# Mutating a nanobody against an AsnC/Lrp ligand binding domain

The target is a transcription regulator AsnC/Lrp ligand binding domain-containing protein from Candidatus Bathyarchaeota.

Target sequence: MVENSIFSEKRQQLIQKVKFCHGNHDGLEKLALLAYVLITVQSGSEREFLKQISKFDEVVEANLVIGENDIVIKIDVKDIAQMDQFLTDKLRVLPDVFLTTTMIITEQIKPKKA

Starting nanobody, numbered sequentially: DVQLVESGGGLVQPGGSLRLSCAASGRTSNIRLTGWFRQAPGKAREFVVAISRSGSTYDAVSLEGRFTISRDNAKNTVYLQINSLRPEDTAVYYCASALMYYPYTEPEEDDFDYWGQGTLVTVSS

This is the structural model for those sequences.
């Protein structure tokens, strides 16, 4: 696994945006954060990777997709620290991960019930 | 196909503490949020506290942090610790769980798919 210094810079910018969106309040350490993570894996390892990533409690959805990325997951974490720990200690340590892109969700609309 | 059973209710003195339990059974692997509501006599049921699968917690602001939720995954059980009990905390407490959750808003009754039968907490002088 190769880390990129550009990747670290973008993560710090993302952390600052989350702080602005949720404010700086004592309760913010406990606010839930949702994110999509777009994942590119080594060709041929997509289904095994999907099986591995689905085991984590942070992963709400995991889907194989067709496009520039191979897998999209939706994650639920309680704060920025947990997001960072998941990305670095759980996701990027998995074999065959080539690229990940994190998109933090800042607003969510409940669908109407049928 | 989820069943929730609350326990731990009873009569307590003002200023005391109580721990409620909610044991879940059935197809619990798809549950994303578990929480507690309460209904005082003659009042609408109101949100108390909830915990997500990843450990995020949500407290009703009006309850001033006196209610703490925790989870034991090995037992499929969620706990509600109620501290500094007041007479206005007297209510039937309901455990509820949701298959979908919307963490950017306070949980509402309609968000929850499964409900327990409730456990009574009475706070008396």
């Amino acid at each position: 696994m190769v880390e990129n210094s550009i990747f670290s810079e973008k993560r710090q910018q993302l952390i600052q945006k989350v702080k602005f969106c949720h404010g700086n309040h004592d309760g913010l350490e406990k606010l839930a954060l949702l994110a999509y993570v777009l994942i590119t894996v080594q060709s041929g390892s997509e289904r095994e990777f999907l099986k591995q990533i689905s085991k984590f409690d942070e992963v709400v959805e995991a889907n194989l997709v067709i496009g520039e990325n191979d897998i999209v997951i939706k994650i639920d974490v309680k704060d920025i620290a947990q997001m960072d720990q998941f990305l670095t200690d759980k996701l990027r340590v998995l074999p065959d991960v080539f690229l990940t892109t994190t998109m933090i969700i800042t607003e969510q609309i409940k669908p109407k019930k049928a | 196909d989820v069943q929730l059973v609350e326990s731990g209710g009873g009569l307590v003195q003002p200023g005391g503490s109580l721990r409620l339990s909610c044991a879940a059974s059935g197809r619990t692997s798809n549950i994303r949020l578990t929480g507690w509501f309460r209904q005082a006599p003659g009042k609408a049921r109101e949100f108390v506290v909830a915990i997500s699968r990843s450990g995020s917690t949500y407290d009703a602001v009006s309850l001033e942090g006196r209610f703490t939720i925790s989870r034991d995954n090995a037992k499929n059980t969620v706990y509600l610790q109620i501290n500094s009990l007041r007479p206005e905390d007297t209510a039937v407490y309901y455990c509820a769980s949701a298959l979908m959750y919307y963490p950017y808003t306070e949980p509402e009754e309609d968000d929850f798919d499964y409900w327990g039968q409730g456990t009574l907490v009475t706070v008396s002088s």

Nothing here is measured in a lab: the structures are computed, and each effect is judged from a prediction.

## Round 1

Problem: The starting binder, our first parent, has no reliable pose, so its contacts are unknown. What does Tyr101 to Phe in its CDR3 do?

Solution: The predicted effect is neutral, and the parent stays. Removing the hydroxyl leaves the pose unresolved.

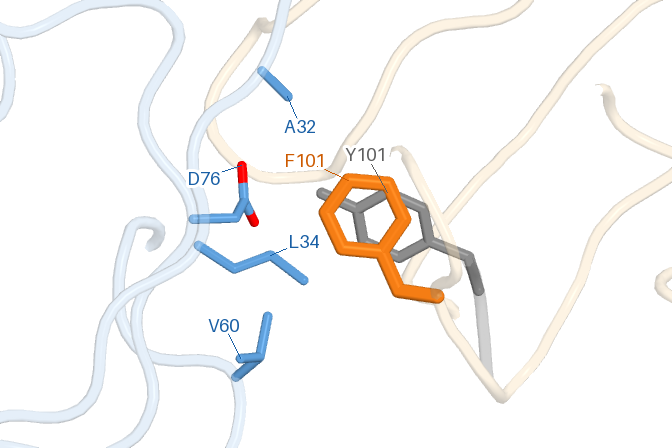
Tyr101 to Phe with target Ala32, Leu34, Val60 and Asp76 (old side chain gray, new orange, target residues blue). In every panel, a dashed line is a polar contact in that particular model; the description keeps to bonds found in a majority of the models.

## Round 2

Problem: What if the binder loses a positive charge in CDR2, through Arg53 to Asn?

Solution: This is expected to hurt and is dropped. Neither pose is dependable enough to show why.

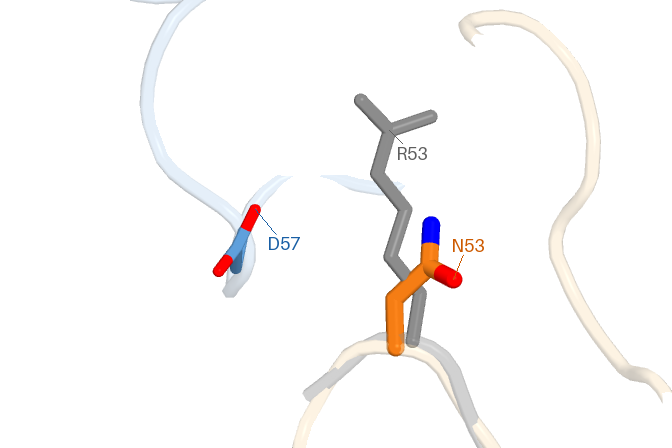
Arg53 to Asn with target Asp57.

## Round 3

Problem: How does the binder fare with Arg32 to His in CDR1, plus Tyr104 to Lys and Glu108 to Ser in CDR3?

Solution: The trio is inferior by the score and is discarded. The pose stays uncertain, and no single mutation can be blamed.

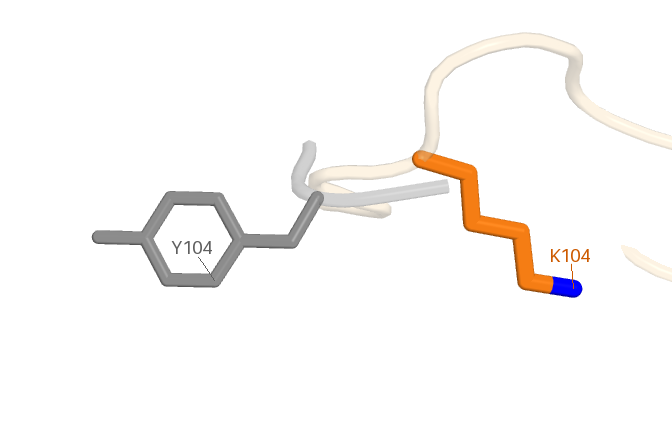
Tyr104 to Lys, with the old binder laid onto the new pose and no target residue close enough to draw.

## Round 4

Problem: What happens with the binder's Tyr104 to Met alone?

Solution: It is predicted to diminish binding, so tyrosine stays. The ring or its hydroxyl may matter, but there are no trustworthy contacts to check.

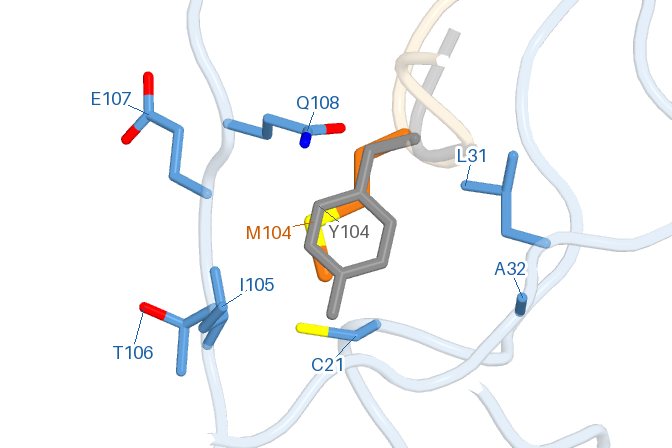
Tyr104 to Met with target Leu31, Ala32 and Ile105 through Gln108.

## Round 5

Problem: What comes of Ser56 to Asp with Thr57 to Val, removing two hydroxyls from the binder's CDR2?

Solution: The predicted effect is negative, and both are dropped. No clear pose emerges to explain it.

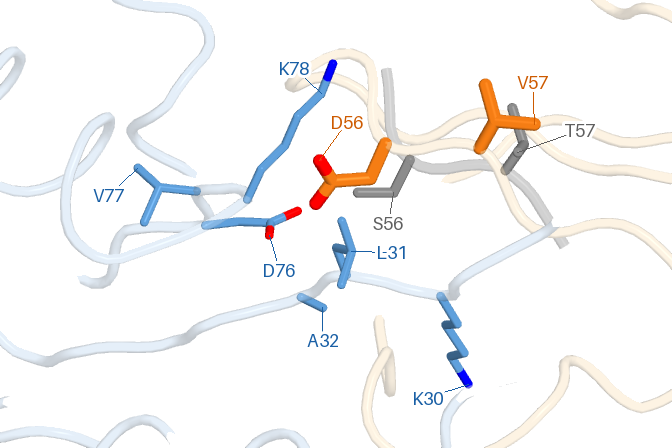
Ser56 to Asp and Thr57 to Val with target Leu31, Ala32 and Asp76.

## Round 6

Problem: How does the binder respond to three larger side chains: Arg53 to Tyr, Ser54 to Arg and Glu108 to Tyr?

Solution: The set is expected to reduce affinity and is not kept. Its placement remains too uncertain to suggest a cause.

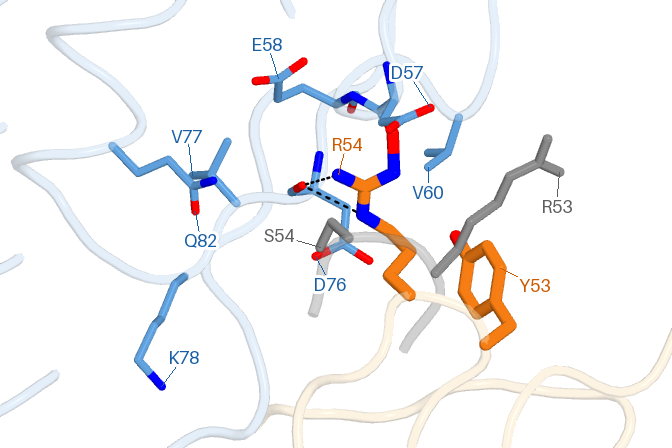
Ser54 to Arg and Arg53 to Tyr with target Asp57, Asp76 and Gln82.

## Round 7

Problem: What do Pro103 to Ser, Glu106 to Pro and Asp110 to Glu do in the binder's CDR3?

Solution: Together they are expected to hurt, so the parent stands. Moving a proline may reshape the loop, but no reliable pose shows this.

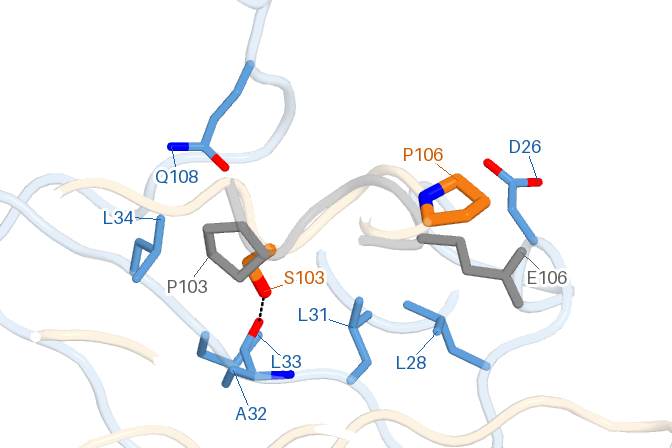
Pro103 to Ser and Glu106 to Pro with target Asp26, Leu28 and Leu34.

## Round 8

Problem: What follows from Ser54 to Gly, which removes a side chain from the binder's CDR2?

Solution: This is predicted to boost binding and gives a new parent. A credible pose appears, with the Gly54 backbone hydrogen bonding to target Gln82. Glycine's small size and flexibility probably let the loop settle against the target.

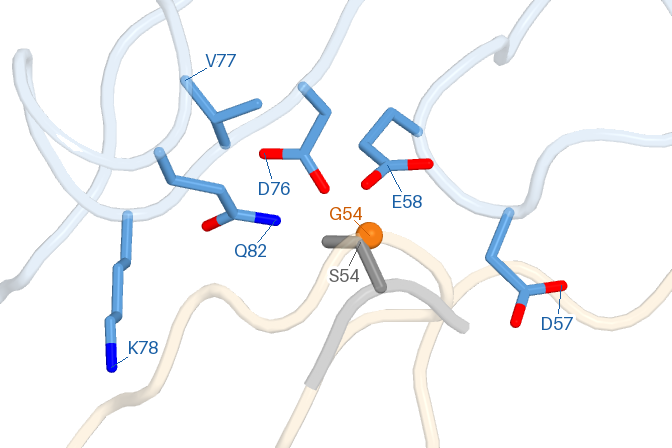
Ser54 to Gly with target Asp57, Asp76 and Gln82.

## Round 9

Problem: The binder's Thr105, in CDR3, rests against target Lys110. What does Thr105 to Tyr do?

Solution: The predicted effect is positive, and the mutation is carried forward. Tyr105 lies along target Gln108, Ile109 and Lys110 and hydrogen bonds to the backbone of Gln108 and Lys110. The larger side chain likely grips more of this target loop.

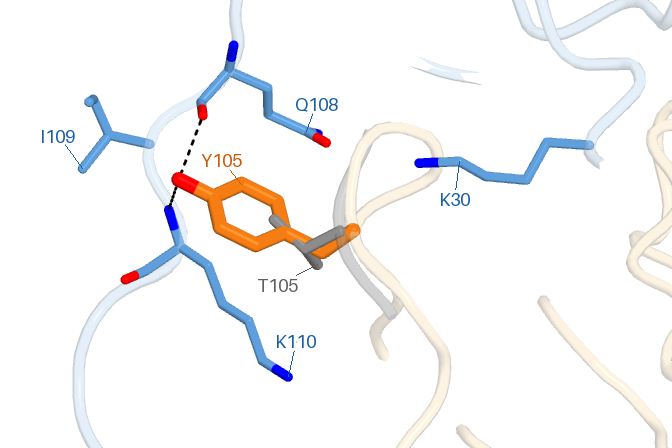
Thr105 to Tyr with target Gln108, Ile109 and Lys110.

## Round 10

Problem: The binder's Glu106 touches target Leu28 and sits near the like charge of target Asp26. What does shortening it, Glu106 to Asp, do?

Solution: It is expected to enhance affinity and joins the parent. Asp106 keeps both neighbors and adds a salt bridge to target Lys30, while binder Tyr104 gains contact with target Leu33. The added charge pair may offset the repulsion from Asp26.

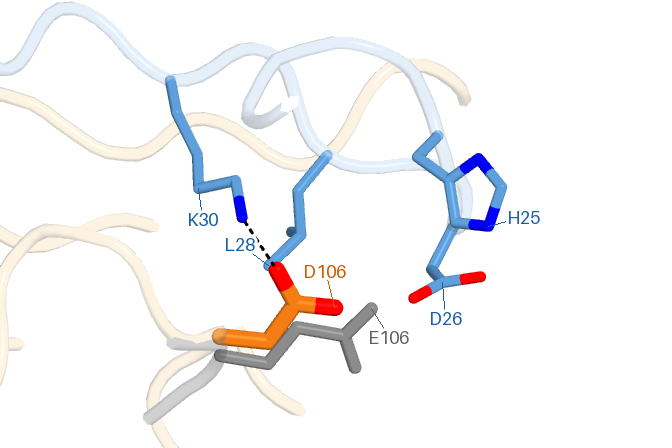
Glu106 to Asp with target Asp26, Leu28 and Lys30.

## Round 11

Problem: The binder's Asp59, in CDR2, pairs backbones with target Glu29, bringing two acids close. Its Tyr101 touches and hydrogen bonds to target Asp76. What about Asp59 to Ser with Tyr101 to Phe?

Solution: The pair is superior by the score and is kept. Ser59 retains the backbone bond without the like charge, while Phe101 only grazes target Asp76 and Gln108. Relief of repulsion is a plausible reason, though Ser59 is never tested alone.

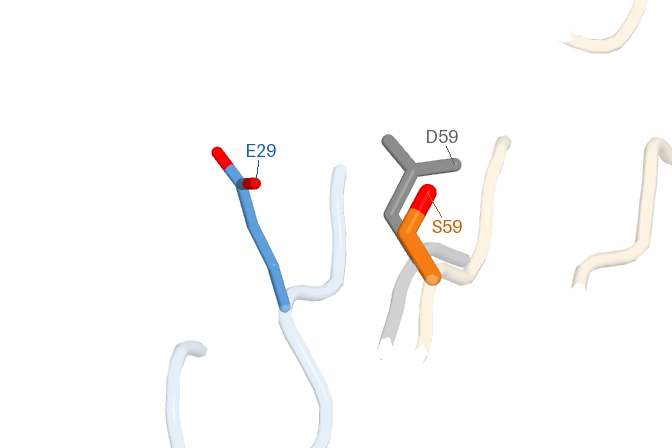
Asp59 to Ser with target Glu29.

## Round 12

Problem: The binder's Ser52 hydrogen bonds to target Asp76, and its Ser59 to the target Glu29 backbone. Its Tyr104 nestles among target Val18, His22, Leu33, Leu34 and Ile105 through Gln108, hydrogen bonding to Leu34, Ile105 and Gln108. What do Ser52 to Lys, Ser59 to Thr and Tyr104 to Trp do?

Solution: The predicted effect is strongly negative, and the parent stays. The model can no longer place the binder with confidence. All three side chains grow, so crowding is possible, but the culprit is unknown.

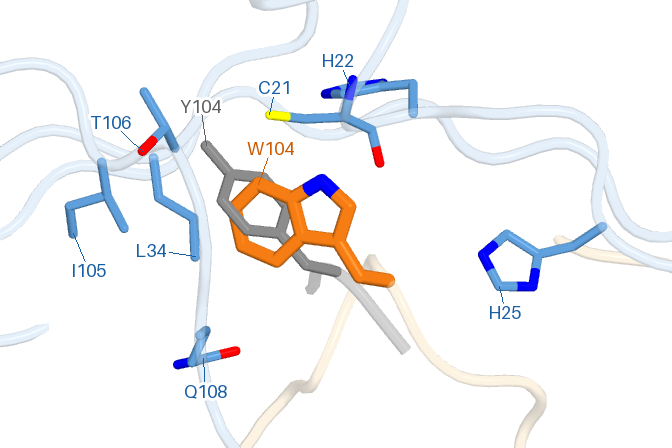
Tyr104 to Trp with target His22, Leu34, Ile105 and Gln108.

## Round 13

Problem: The binder's Thr57 pairs backbones with target Leu31, and its Tyr104 fills the pocket just described. What happens with Thr57 to Pro and Tyr104 to Asp?

Solution: They are expected to reduce affinity sharply and are discarded. Pro57, lacking an amide hydrogen, touches target Leu31 without the backbone bond. Asp104 hydrogen bonds to target His22 and Gln108 but loses most of the packing.

Binder Arg53 and Ser56 also lose bonds to target Asp57 and Asp76, respectively, while binder Arg32 gains a salt bridge to target Glu61. Either mutation could be unsettling the interface.

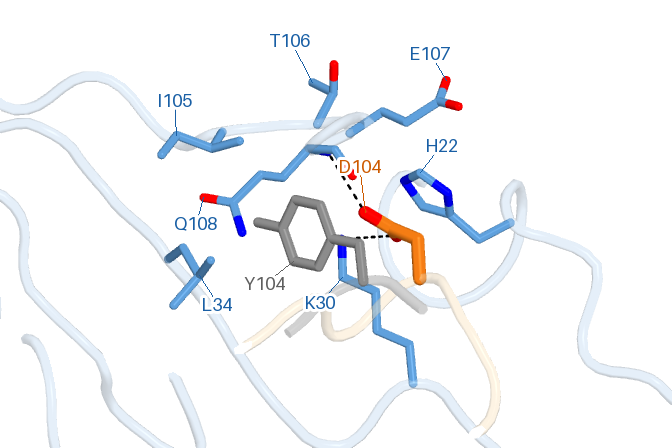
Tyr104 to Asp with target His22, Glu107 and Gln108.

## Round 14

Problem: In that same pocket, what does the binder's Tyr104 to Ile do alone?

Solution: It is predicted to diminish binding and is dropped. Ile104 still touches target His22 and Ile105 through Gln108, and its backbone bonds to target Lys30. However, it loses target Val18, Leu33 and Leu34 and all of tyrosine's hydrogen bonds. As methionine also fares poorly, hydrophobicity alone seems insufficient here.

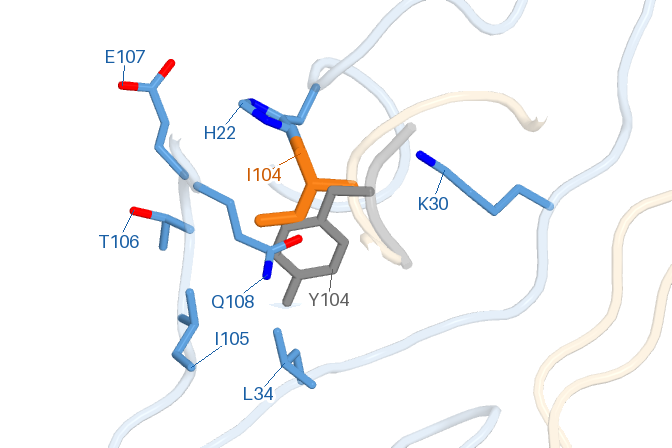
Tyr104 to Ile with target His22, Lys30, Leu34 and Ile105.

## Round 15

Problem: The binder's Tyr58, in CDR2, leans on target Lys30. What does Tyr58 to Gln do?

Solution: Predicted binding is about unchanged, and the parent stays. Gln58 merely brushes target Glu29 and Lys30, while binder Phe101 and Pro103 gain contacts and Tyr104 loses one. The ring at position 58 appears dispensable.

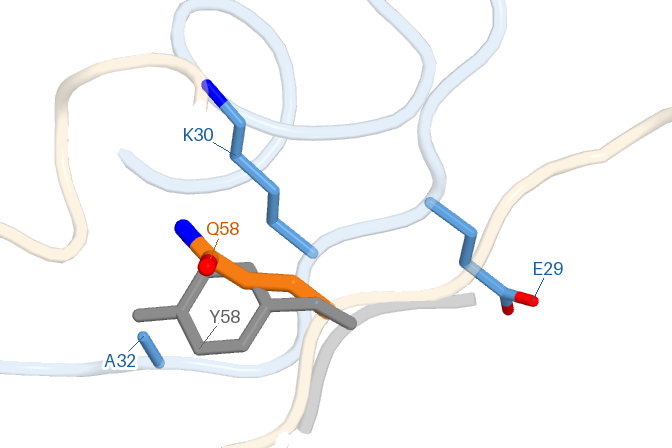
Tyr58 to Gln with target Glu29, Lys30 and Ala32.

## Round 16

Problem: The binder's Ser56 touches target Ala32 and hydrogen bonds to target Asp76 and the Val77 backbone. Its Tyr58 meets target Lys30, and its Tyr104 occupies the pocket. What about Ser56 to Val, Tyr58 to Arg and Tyr104 to Val?

Solution: This design is far inferior by the score and is set aside. No reliable pose remains. Two lost hydroxyls, an underfilled pocket or an arginine near target Lys30 could each contribute.

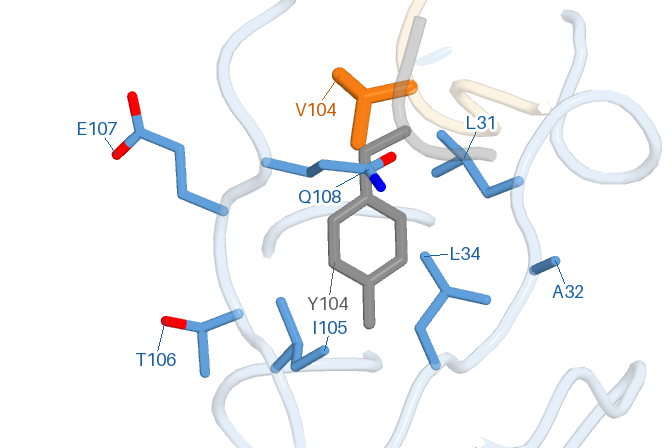
Tyr104 to Val with target Ala32, Leu34 and Ile105 through Gln108.

## Round 17

Problem: The binder's Gly54 and Ser59 bond through their backbones to target Gln82 and Glu29, respectively, and its Pro103 rests on target Leu34. What do Gly54 to Ile, Ser59 to Tyr and Pro103 to Trp do?

Solution: They are expected to hurt badly, and none is kept. The pose becomes uncertain. Bulk at closely fitted positions is a likely cause, though the three effects cannot be separated.

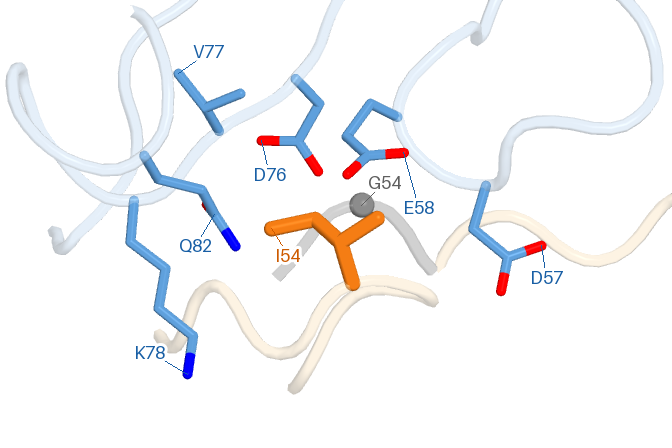
Gly54 to Ile with target Asp57, Asp76 and Gln82.

## Round 18

Problem: The binder's Tyr58 contacts target Lys30. Its Asp106 forms a salt bridge with that lysine, touches target Leu28 and lies near target Asp26, while its Pro107 grazes Leu28. What do Tyr58 to Gln, Asp106 to Pro and Pro107 to Tyr do?

Solution: The combination is expected to help and is kept. Gln58 rests on target Lys30, Pro106 sits against target Asp26 and Leu28, and Tyr107 only skims Leu28. Binder Phe101 gains packing on target Val60 and Asp76, and binder Pro103 on target Ala32, while Ser56 and Tyr104 each lose a contact.

Removing the acid beside Asp26 may outweigh the lost salt bridge. Still, Pro106 is never isolated, and it belongs to an unfavorable set in round 7.

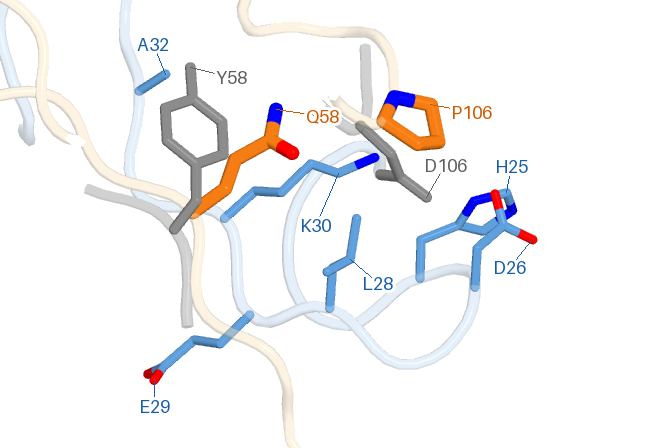
Asp106 to Pro and Tyr58 to Gln with target Asp26, Leu28 and Lys30.

## What the predictions favor

The round 18 design is the best overall, far superior to the start by the score and with a confidently modelled interface. It carries Gly54, Gln58, Ser59, Phe101, Tyr105, Pro106 and Tyr107.

Final sequence: DVQLVESGGGLVQPGGSLRLSCAASGRTSNIRLTGWFRQAPGKAREFVVAISRGGSTQSAVSLEGRFTISRDNAKNTVYLQINSLRPEDTAVYYCASALMFYPYYPYEEDDFDYWGQGTLVTVSS

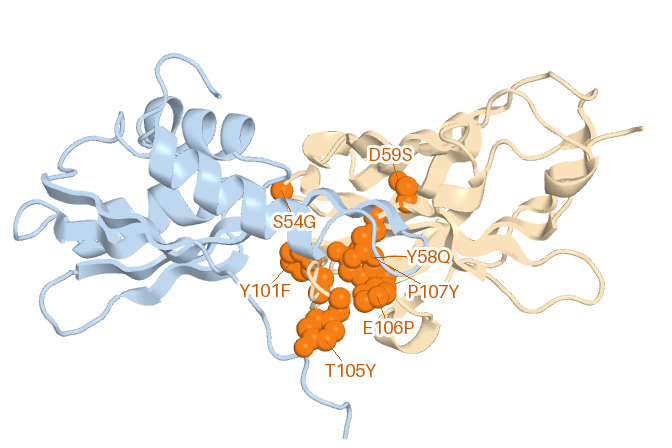
The final complex, with the target pale blue, the binder pale orange and side chains that differ from the start as orange spheres.

In the binder's CDR3, the predictions favor tyrosine at 104, combining a ring and hydrogen bonding in the pocket by target His22, Leu34 and Ile105. Every design replacing it scores lower. A second tyrosine at 105 suits target Gln108 through Lys110, and binder Asp111 and Asp113 form salt bridges with target Lys110 and Lys113, respectively.

In and around CDR2, the modelled interface rests on backbone pairing: binder Thr57, Ser59 and Val61 meet target Leu31, Glu29 and Gly27. It favors glycine at binder position 54, small hydroxyl side chains at 52 and 56 for target Asp76, and arginine at 53 for target Asp57. Binder position 58 accepts tyrosine or glutamine.

The results argue against replacing Tyr104 and, less firmly because those mutations come in groups, against bulk at binder positions 52, 54, 59 and 103, proline at 57, and acids facing target Asp26 or Glu29.